# Mutating an antibody Fv against a carrier domain-containing protein

The target is a carrier domain-containing protein, possibly just one domain of it: MKDKVEGIIFAAVDGLSHVLAQPVDCTAGSETALFGAEGQLDSMSLVSLIVSVEEAVEEAFGVAIVLASEKAMSARRSPFASVASLTEHVVTLIGEHAHA

The starting Fv has these heavy and light chains: VH: EVKLVESGGGLVQPGGSLSLSCAASGFTFSDILMTWVRQPPGKALEWLALIDNEDEGETTEYSASVKGRFTISRDNSQSILYLQMNALRAEDSATYYCTRFHILFYGSDYWGQGTTLTVSS VL: DIQMTQSPASLSVSVGETVTITCRATKNIKNFVAWYQQKQGRSPQLLVYAAGNLGDGVPSRFSGSGSGTQFSLRINSLQSEDFGNYYCQHSSDDAFTFGGGTKLEIK

Modelled complex:
């Protein structure tokens, strides 16, 4: 599951990079910075990424998850900080849906 | 609607203590990073402290001007933010605001009306 | 520690003029800047977020710009309700420091 989710995130980042002023540099792999002080995305690009990932997860796993809760948006240790942290956030949300 | 209401301000002698509270409603308080900001009469806004949400461990940060004298805390069951202020000085005289912080905005999207502290020698 | 230097400290201008207020950060803070408006006797209100985005209900005569270390707030065709105080704030690290403020007064 984790590897499949990470692949979804990299594909969404790649798709987003086609419309950014500068493509996201993914050479750090799972440690690729997304949002925050070291991040490569601004707030609007993050929203676009969130929508893409939510859609791809629903297609791949048959579950509708919500990545951008008010809680997630008010956390200094943001789940959106890197590909790795976003992957873990998505995996957690898929698991919560499966147990509901 | 989001609503923040500060209370507890008043007149205190130098060296004294006072506790401020902020009653929050209209959102899930335990999910939200909260801050205290003050403004001395006729002067600039000054950020004082923050407290993380419950899942982040309610970790705190303080400005250098108040660290060691002020303590931010929260009661998530009652949706109340607190600021305990000790060793008060004349320069602590200000209006004190509680705020709700939003990381996508990089700022405080909701502010209370403020409560006024006067430290008089 | 990151400091915000806001200028000018005050402006005296007429209705209909265009003004620009600036903030400079001592370190690269990307777009982690908010601008607030505070009218006399009122609480501050979020005006601009993420350096360049208008808050809900903010008139289009306001605009924010900048990234990195230099940021600006512009008010075009200044209206009488725009007089008051303006503050920038960064939230790039653990200290959410404000600029020193700009008082905007009627000439």
């Amino acid at each position: 599951m984790k590897d499949k989710v990470e692949g979804i995130i990299f594909a969404a980042v790649d798709g987003l990079s086609h419309v950014l002023a500068q493509p996201v540099d993914c050479t750090a792999g799972s440690e690729t910075a997304l949002f925050g002080a070291e991040g490569q995305l601004d707030s609007m690009s993050l929203v676009s990424l969130i929508v893409s990932v939510e859609e791809a997860v629903e297609e791949a796993f048959g579950v509708a998850i919500v990545l951008a809760s008010e809680k997630a948006m008010s956390a200094r240790r943001s789940p959106f900080a890197s590909v790795a942290s976003l992957t873990e956030h998505v995996v957690t949300l898929i698991g919560e849906h499966a147990h509901a | 609607e989001v609503k923040l209401v500060e209370s507890g301000g008043g007149l205190v002698q130098p060296g004294g203590s006072l506790s401020l509270s902020c009653a929050a409603s209209g959102f899930t308080f335990s999910d939200i990073l909260m801050t205290w900001v003050r403004q001395p009469p006729g002067k600039a806004l000054e950020w004082l402290a923050l407290i993380d949400n419950e899942d982040e461990g309610e970790t705190t940060e303080y400005s250098a001007s108040v660290k060691g004298r002020f303590t931010i805390s929260r009661d998530n069951s009652q949706s109340i933010l607190y600021l305990q202020m000790n060793a008060l000085r004349a320069e602590d005289s200000a209006t004190y605001y509680c705020t709700r912080f939003h990381i996508l905005f990089y700022g405080s999207d909701y502010w209370g009306q403020g409560t006024t502290l006067t430290v008089s020698s | 520690d990151i400091q915000m230097t806001q200028s000018p400290a005050s402006l005296s201008v007429s209705v209909g003029e265009t003004v620009t207020i600036t903030c400079r950060a001592t370190k690269n803070i990307k777009n982690f800047v908010a601008w607030y408006q505070q009218k006399q006797g009122r609480s501050p209100q979020l005006l601009v977020y993420a350096a360049g985005n208008l808050g809900d209900g903010v008139p289009s005569r306001f605009s924010g710009s900048g990234s990195g270390t230099q940021f600006s707030l512009r008010i075009n065709s200044l209206q009488s309700e725009d007089f008051g105080n303006y503050y920038c704030q960064h939230s790039s690290d653990d200290a959410f420091t404000f600029g020193g403020g700009t008082k905007l007064e009627i000439k």

The target site comprises helix residues Ser43, Met44, Val47, Glu70, Lys71, Met73 and Ser74, and loop residues Phe35, Gly36, Ala37, Gly39, Leu41, Asp42, Ala75, Arg76 and Arg77. Numbering runs sequentially along each chain, not by an antibody scheme.

All structures and binding changes here are computed, not measured in the lab. Each design is built on the best design so far and compared with it.

## Design 1

Heavy p.Asp31Ser, p.Leu33Asn and p.Asp52Gln alter CDR-H1 and CDR-H2. The starting Fv has no reliable placement on the target, so the old contacts are unknown. Carrying these mutations, it is predicted to attach less firmly. Placement stays uncertain, leaving the decline unexplained.

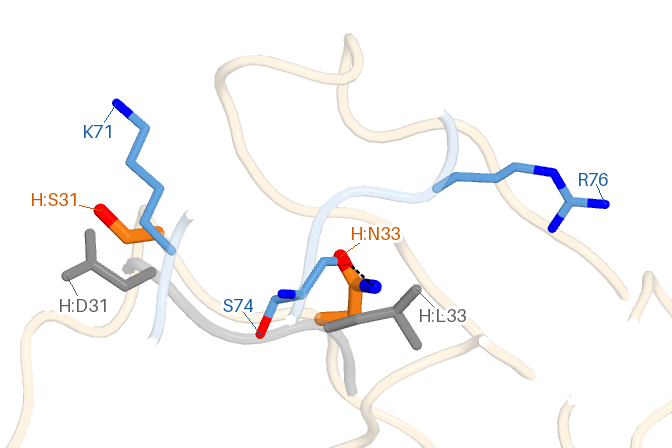
Heavy p.Asp31Ser and p.Leu33Asn with target Lys71, Ser74 and Arg76; old side chains are gray, new ones orange and target residues blue. Here and below, any dashes link polar atoms that lie close in one sampled model; only those that persist from model to model count as bonds in the text.

## Design 2

Heavy p.Leu104Phe (CDR-H3) and light p.Phe32Met (CDR-L1) exchange hydrophobic residues with no known partners. Predicted affinity is roughly maintained. No dependable pose emerges, and the starting Fv stays.

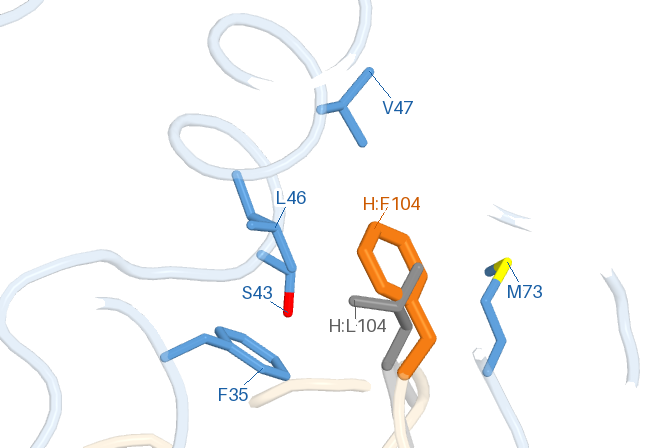
Heavy p.Leu104Phe with target Phe35, Ser43, Leu46, Val47 and Met73.

## Design 3

Heavy p.Leu33Ser, heavy p.His102Ser and light p.Ala50Thr (CDR-L2) put small hydroxyl side chains at positions without established contacts. Computed affinity turns out about unchanged. There is still no trustworthy interface, and none is kept.

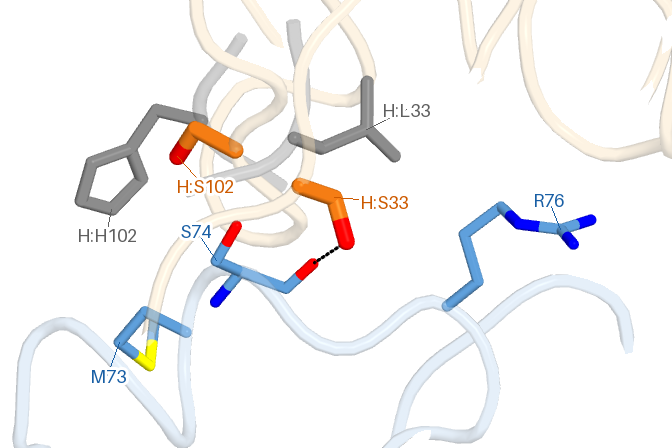
Heavy p.Leu33Ser and p.His102Ser with target Met73, Ser74 and Arg76.

## Design 4

Heavy p.Asp31Tyr, heavy p.Glu56Asp and light p.Lys30Asn replace charged loop residues whose partners are unknown. Against the starting Fv, modelled affinity is lower. The pose remains too uncertain to say why.

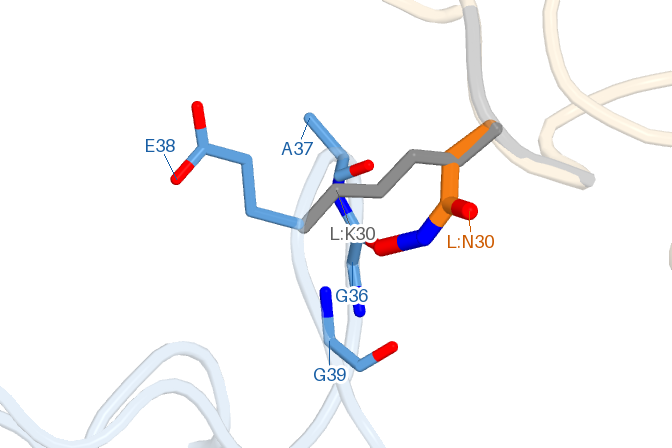
Light p.Lys30Asn with target Gly36, Ala37, Glu38 and Gly39, the old binder overlaid on the new pose.

## Design 5

Heavy p.Asp31Ser returns with heavy p.Thr59Phe (CDR-H2), again with no old contacts to consult. The binder is expected to attach less firmly. Its placement is unresolved. Every design replacing heavy Asp31 has declined, though always with other mutations present.

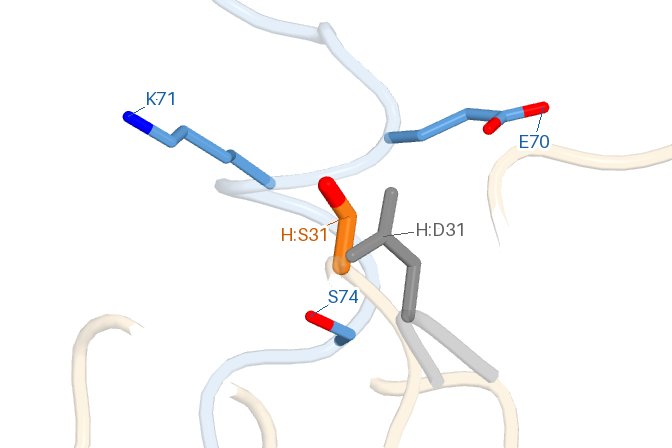
Heavy p.Asp31Ser with target Glu70, Lys71 and Ser74.

## Design 6

Heavy p.His102Met (CDR-H3) accompanies light p.Tyr49Leu (framework); neither old residue has a known partner. Predicted affinity improves greatly, and both mutations are carried forward.

A confident pose appears. Heavy Met102 lies against target Glu70, Met73 and Ser74, while light Leu49 makes no lasting contact. Flexible, nonpolar methionine plausibly fits this helix surface better than histidine, although an indirect contribution from Leu49 cannot be excluded.

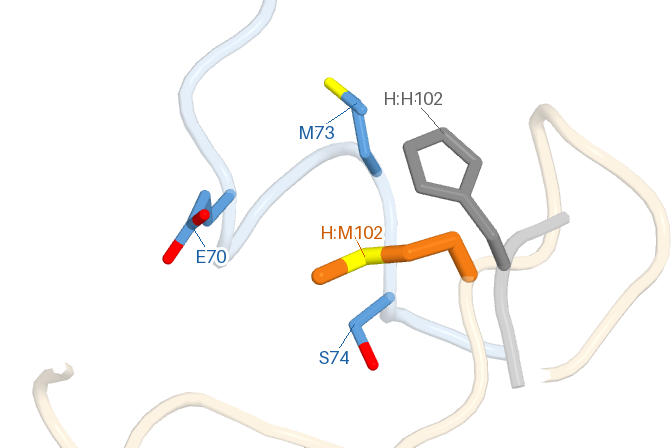
Heavy p.His102Met with target Glu70, Met73 and Ser74.

## Design 7

Heavy p.Asp52Gln removes a salt bridge to target Arg76. Heavy p.Ile103Leu changes a residue that touches target Ser74 and Arg76 and hydrogen-bonds to Met73, backbone to backbone. Computed affinity turns out lower.

Leu103 preserves those contacts and adds target Ala75, but neutral Gln52 merely rests against Arg76, which also loses heavy Leu33 and Glu61. The missing charge pair is the likelier cause.

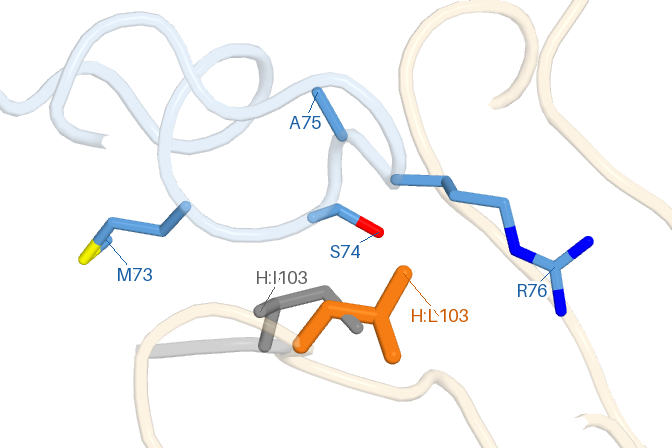
Heavy p.Ile103Leu with target Met73, Ser74, Ala75 and Arg76.

## Design 8

Heavy p.Glu56Tyr replaces a residue lying along target Ala75, Arg76 and Arg77, hydrogen-bonded to the arginines' backbone. Heavy p.Met102Val shortens the side chain against target Glu70, Met73 and Ser74. Relative to design 6, predicted affinity is far lower.

The confident pose disappears. Tyrosine lacks the carboxylate and valine lacks methionine's reach, so either could be responsible.

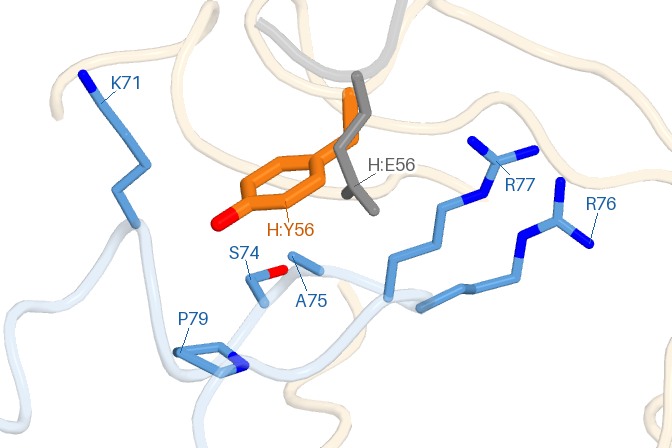
Heavy p.Glu56Tyr with target Lys71, Ser74, Ala75, Arg76, Arg77 and Pro79.

## Design 9

Heavy p.Leu50Ile alters a residue touching target Arg76, while heavy p.Glu56Ser shortens the glutamate along the same loop. The binder is predicted to attach much less firmly.

Ile50 still touches Arg76, but Ser56 has no stable partner, and heavy Glu61 loses its salt bridge to Arg76. Together with design 8, this suggests that position 56 needs glutamate's length and hydrogen-bond acceptors.

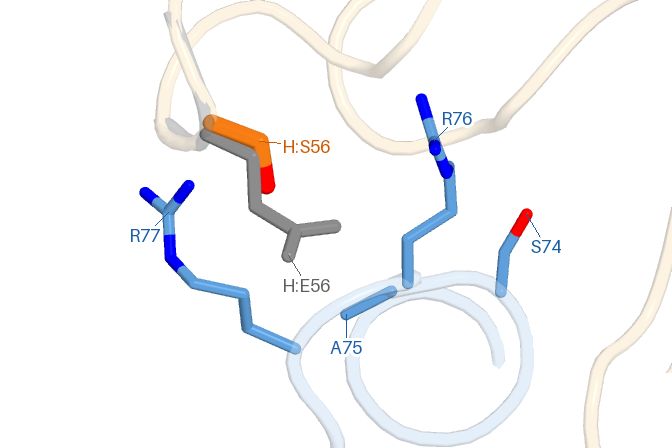
Heavy p.Glu56Ser with target Ser74, Ala75, Arg76 and Arg77.

## Design 10

Heavy p.Asp55Tyr (CDR-H2) replaces the salt-bridge partner of target Lys71, and light p.Asn53Phe (CDR-L2) enlarges a residue touching target Met44. Modelled affinity worsens.

Both rings touch the same partners as before, and heavy Leu33 gains target Ser74. That packing apparently cannot make up for the lost salt bridge.

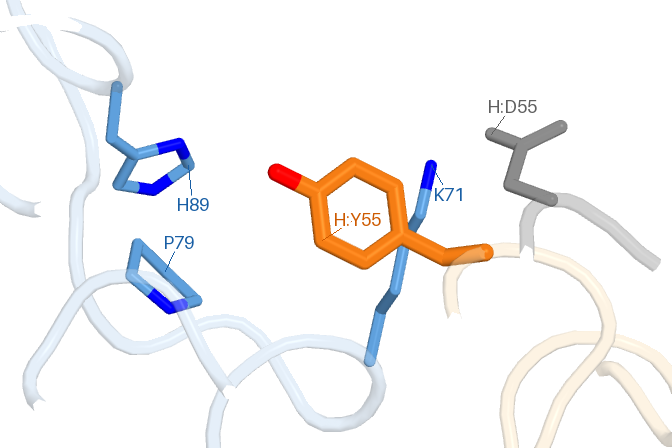
Heavy p.Asp55Tyr with target Lys71, Pro79 and His89.

## Design 11

Heavy p.Arg100Leu (CDR-H3) removes a salt bridge to target Glu70. Light p.Phe32Tyr adds a hydroxyl to a ring resting on target Gly36. Predicted affinity turns out much lower.

Tyr32 hydrogen-bonds to the Gly36 backbone, but Leu100 makes no consistent contact, and heavy Glu61 stops packing against target Arg76. Leaving Glu70 without its arginine probably matters.

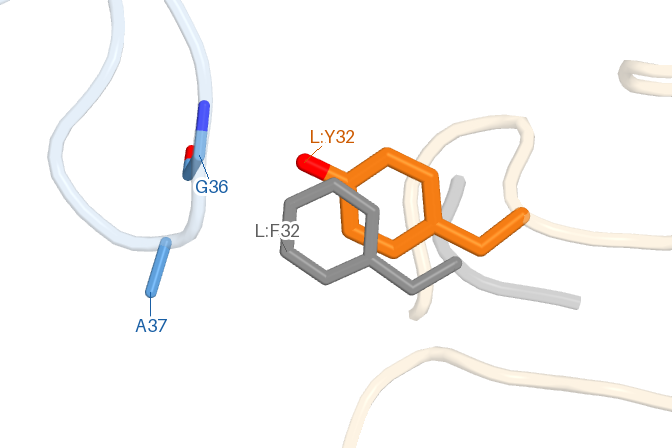
Light p.Phe32Tyr with target Gly36 and Ala37.

## Design 12

Heavy p.Arg100Gln and light p.Phe32Trp revisit the partners of target Glu70 and Gly36. Compared with design 6, computed affinity is lower.

Trp32 still touches Gly36, while Gln100 finds no lasting partner. Both neutral replacements at heavy 100 accompany declines, which points to the positive charge, though light 32 also changes each time.

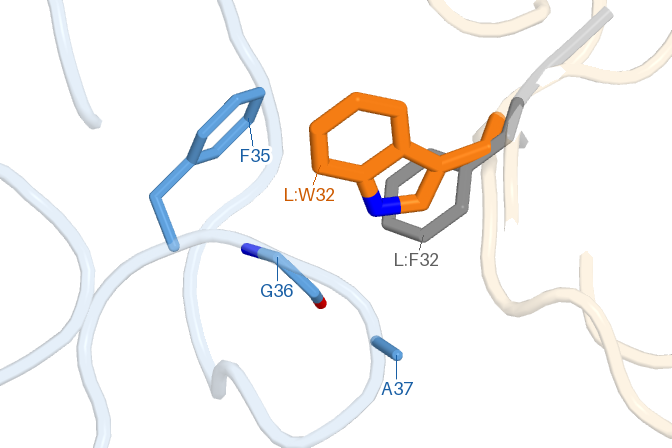
Light p.Phe32Trp with target Phe35, Gly36 and Ala37.

## Design 13

Heavy p.Asn53Gln, p.Ile103Pro and p.Leu104Phe come together. Asn53 only grazes target Lys71 and Ala75. Ile103 touches target Ser74 and Arg76, Leu104 touches Phe35, Leu46 and Met73, and both hydrogen-bond to the Met73 backbone. The binder is predicted to attach more firmly, and all three are kept.

The longer Gln53 hydrogen-bonds to the backbone of target Lys71 and Ser74. Phe104 spreads across hydrophobic Leu46, Val47, Ile50, Met73 and Phe80. Pro103, lacking an amide hydrogen, gives up its bond to Met73 but may stiffen CDR-H3. Any of these could help. Notably, p.Leu104Phe brought no evident gain in design 2, which lacked a settled pose.

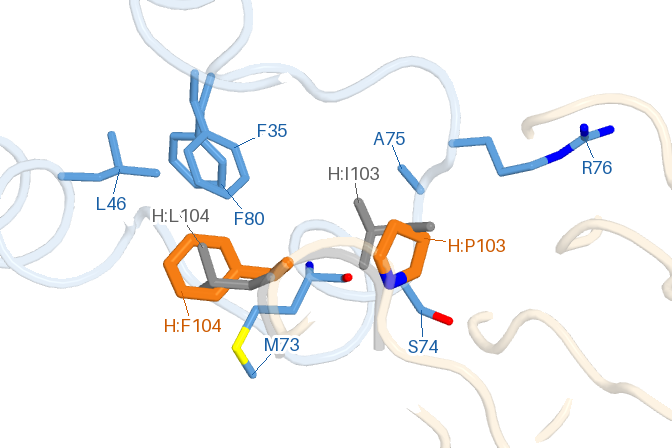
Heavy p.Leu104Phe and p.Ile103Pro with target Phe35, Leu46, Met73, Ser74, Ala75, Arg76 and Phe80.

## Design 14

Heavy p.Phe101Tyr changes a residue whose backbone hydrogen-bonds to target Ser74, and light p.Asn31Asp changes one that just brushes target Asp42. Predicted affinity improves, making this the best design so far.

Tyr101 retains the backbone bond. Light Asp31 hydrogen-bonds to both the side chain and backbone of target Ser43, which may outweigh repulsion from nearby Asp42. Heavy Phe104 also shifts toward target Gly36 and Ala37, losing Leu46 and its backbone bond to Met73, so credit is hard to assign.

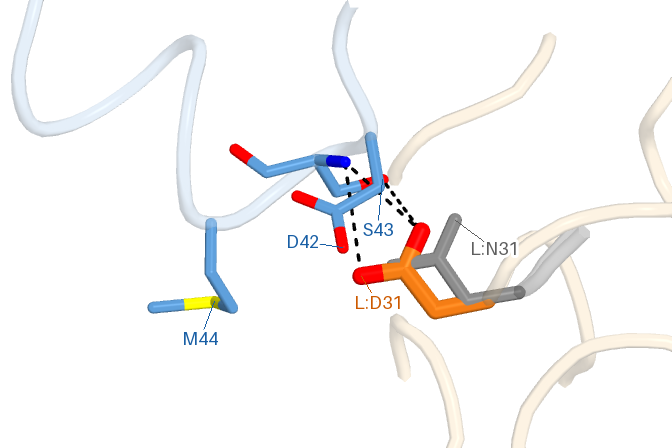
Light p.Asn31Asp with target Asp42, Ser43 and Met44, the old binder overlaid on the new pose.

## Design 15

Heavy p.Leu33Trp enlarges a residue contacting target Ser74 and Arg76. Light p.Asp31Val removes the carboxylate bonded to target Ser43, and light p.Phe32Leu removes the ring against target Phe35 and Gly36. Computed affinity turns out far lower.

The pose shifts. Trp33 adds contact with Ser74, but Val31 touches only target Ala37, Leu32 disengages, and heavy Leu50 loses Arg76. Crowding by tryptophan and a weakened light-chain grip are both plausible.

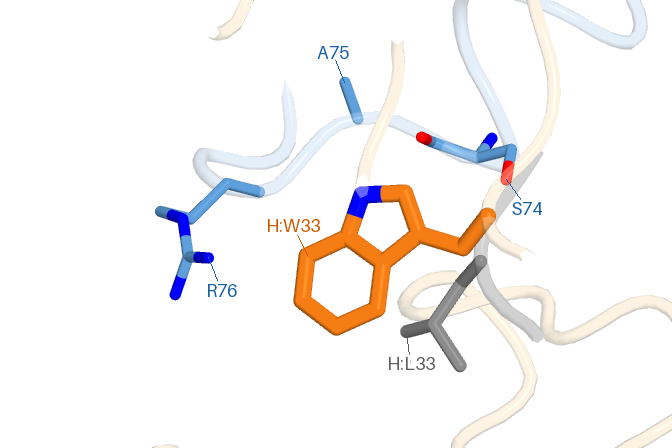
Heavy p.Leu33Trp with target Ser74, Ala75 and Arg76.

## Design 16

Heavy p.Phe27Leu (CDR-H1) changes a residue that skims target Glu70. Heavy p.Phe104Lys replaces the ring against target Phe35, Gly36 and Ala37. Against design 14, modelled affinity is lower.

Leu27 makes no stable contact, and Lys104 retains only Phe35. The backbone bonds from heavy Leu33 and Tyr101 to target Ser74 also vanish. A charged side chain probably suits this nonpolar patch poorly.

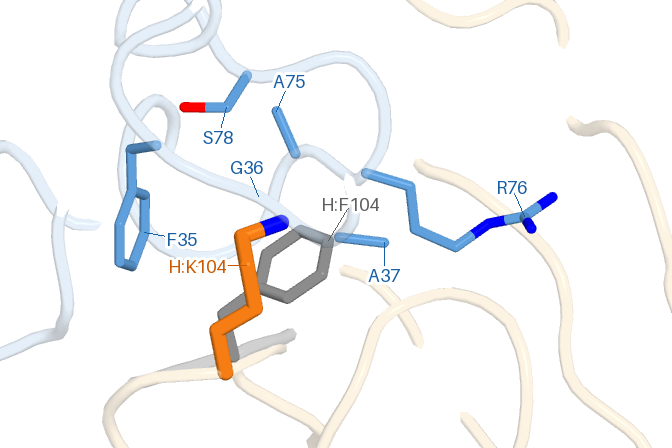
Heavy p.Phe104Lys with target Phe35, Gly36, Ala37, Ala75, Arg76 and Ser78.

## Design 17

Light p.Phe32Met replaces the ring against target Phe35 and Gly36, while light p.Ser92Tyr (CDR-L3) enlarges a residue scarcely reaching target Ala37. The binder is expected to attach about as firmly, and design 14 stays.

Met32 only grazes Ala37, but Tyr92 packs against it, and heavy Phe104 trades target Phe35 and Gly36 for Leu46 and Ile50. Gains and losses seem to cancel.

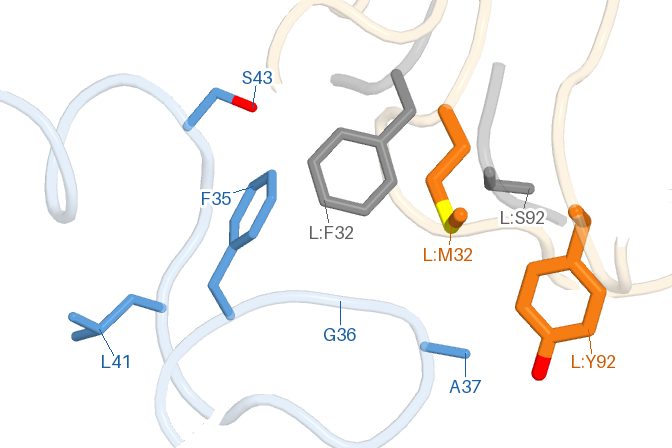
Light p.Phe32Met and p.Ser92Tyr with target Phe35, Gly36, Ala37, Leu41 and Ser43.

## Design 18

Heavy p.Leu33Tyr and p.Tyr101Arg change residues whose backbones hydrogen-bond to target Ser74; Leu33 also touches Arg76. Predicted affinity worsens sharply.

Both bonds survive, but heavy Pro103 loses target Arg76 and heavy Phe104 loses Ala37. These modest changes do not fully explain the drop. As in design 15, a large ring at heavy 33 may crowd the interface, or Arg101 may disturb CDR-H3.

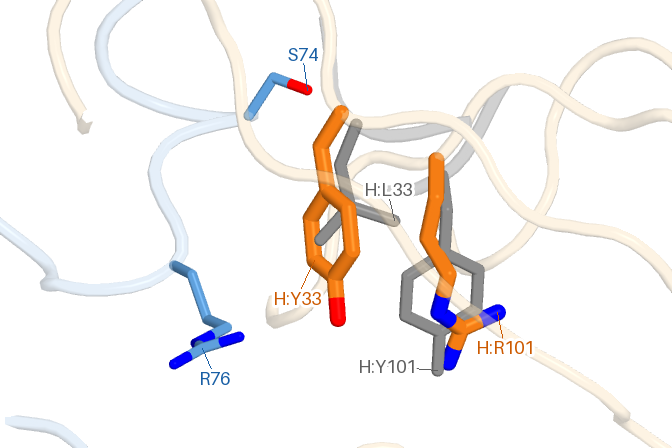
Heavy p.Leu33Tyr and p.Tyr101Arg with target Ser74 and Arg76.

## What this target wants

Design 14 is the best overall, with a confident interface and far better predicted binding than the start. It carries heavy p.Asn53Gln, p.Phe101Tyr, p.His102Met, p.Ile103Pro and p.Leu104Phe, plus light p.Asn31Asp and p.Tyr49Leu.

Its sequence is: VH: EVKLVESGGGLVQPGGSLSLSCAASGFTFSDILMTWVRQPPGKALEWLALIDQEDEGETTEYSASVKGRFTISRDNSQSILYLQMNALRAEDSATYYCTRYMPFFYGSDYWGQGTTLTVSS VL: DIQMTQSPASLSVSVGETVTITCRATKNIKDFVAWYQQKQGRSPQLLVLAAGNLGDGVPSRFSGSGSGTQFSLRINSLQSEDFGNYYCQHSSDDAFTFGGGTKLEIK

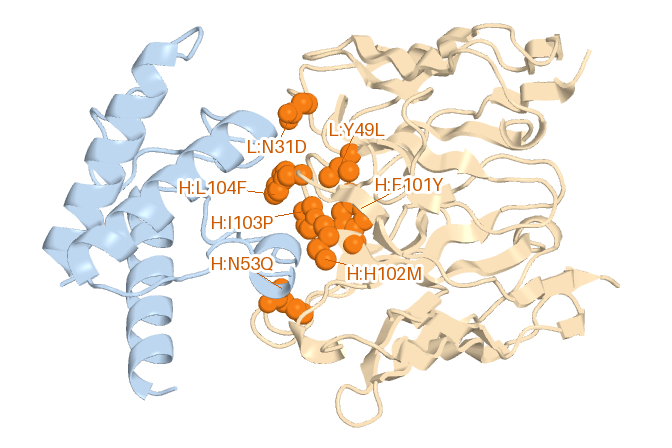
The final complex, with the target pale blue, the binder pale orange and side chains differing from the start as orange spheres.

Because every design combines mutations, individual preferences are inferences. The predictions favor complementary charges on the heavy chain: Asp52 and Glu61 for target Arg76, Glu56 for Arg77 and its loop backbone, Asp55 for Lys71, and Arg100 for Glu70.

They also favor a nonpolar CDR-H3 tip, with Met102 against the helix bearing target Met73, Pro103 against Ser74 and Arg76, Phe104 near Phe35, and Phe105 against Val47 and Met73. Hydrogen bonds complete the interface: heavy Gln53 and the backbones of heavy 33 and 101 reach target Ser74, light Lys30 reaches the backbone around Gly36, and light Asp31 reaches Ser43. Light 32 appears more negotiable.

The predictions argue against neutralizing the salt-bridge partners, shortening heavy Glu56 or Met102, putting a large aromatic at heavy 33, or adding positive charge at heavy 101 or 104.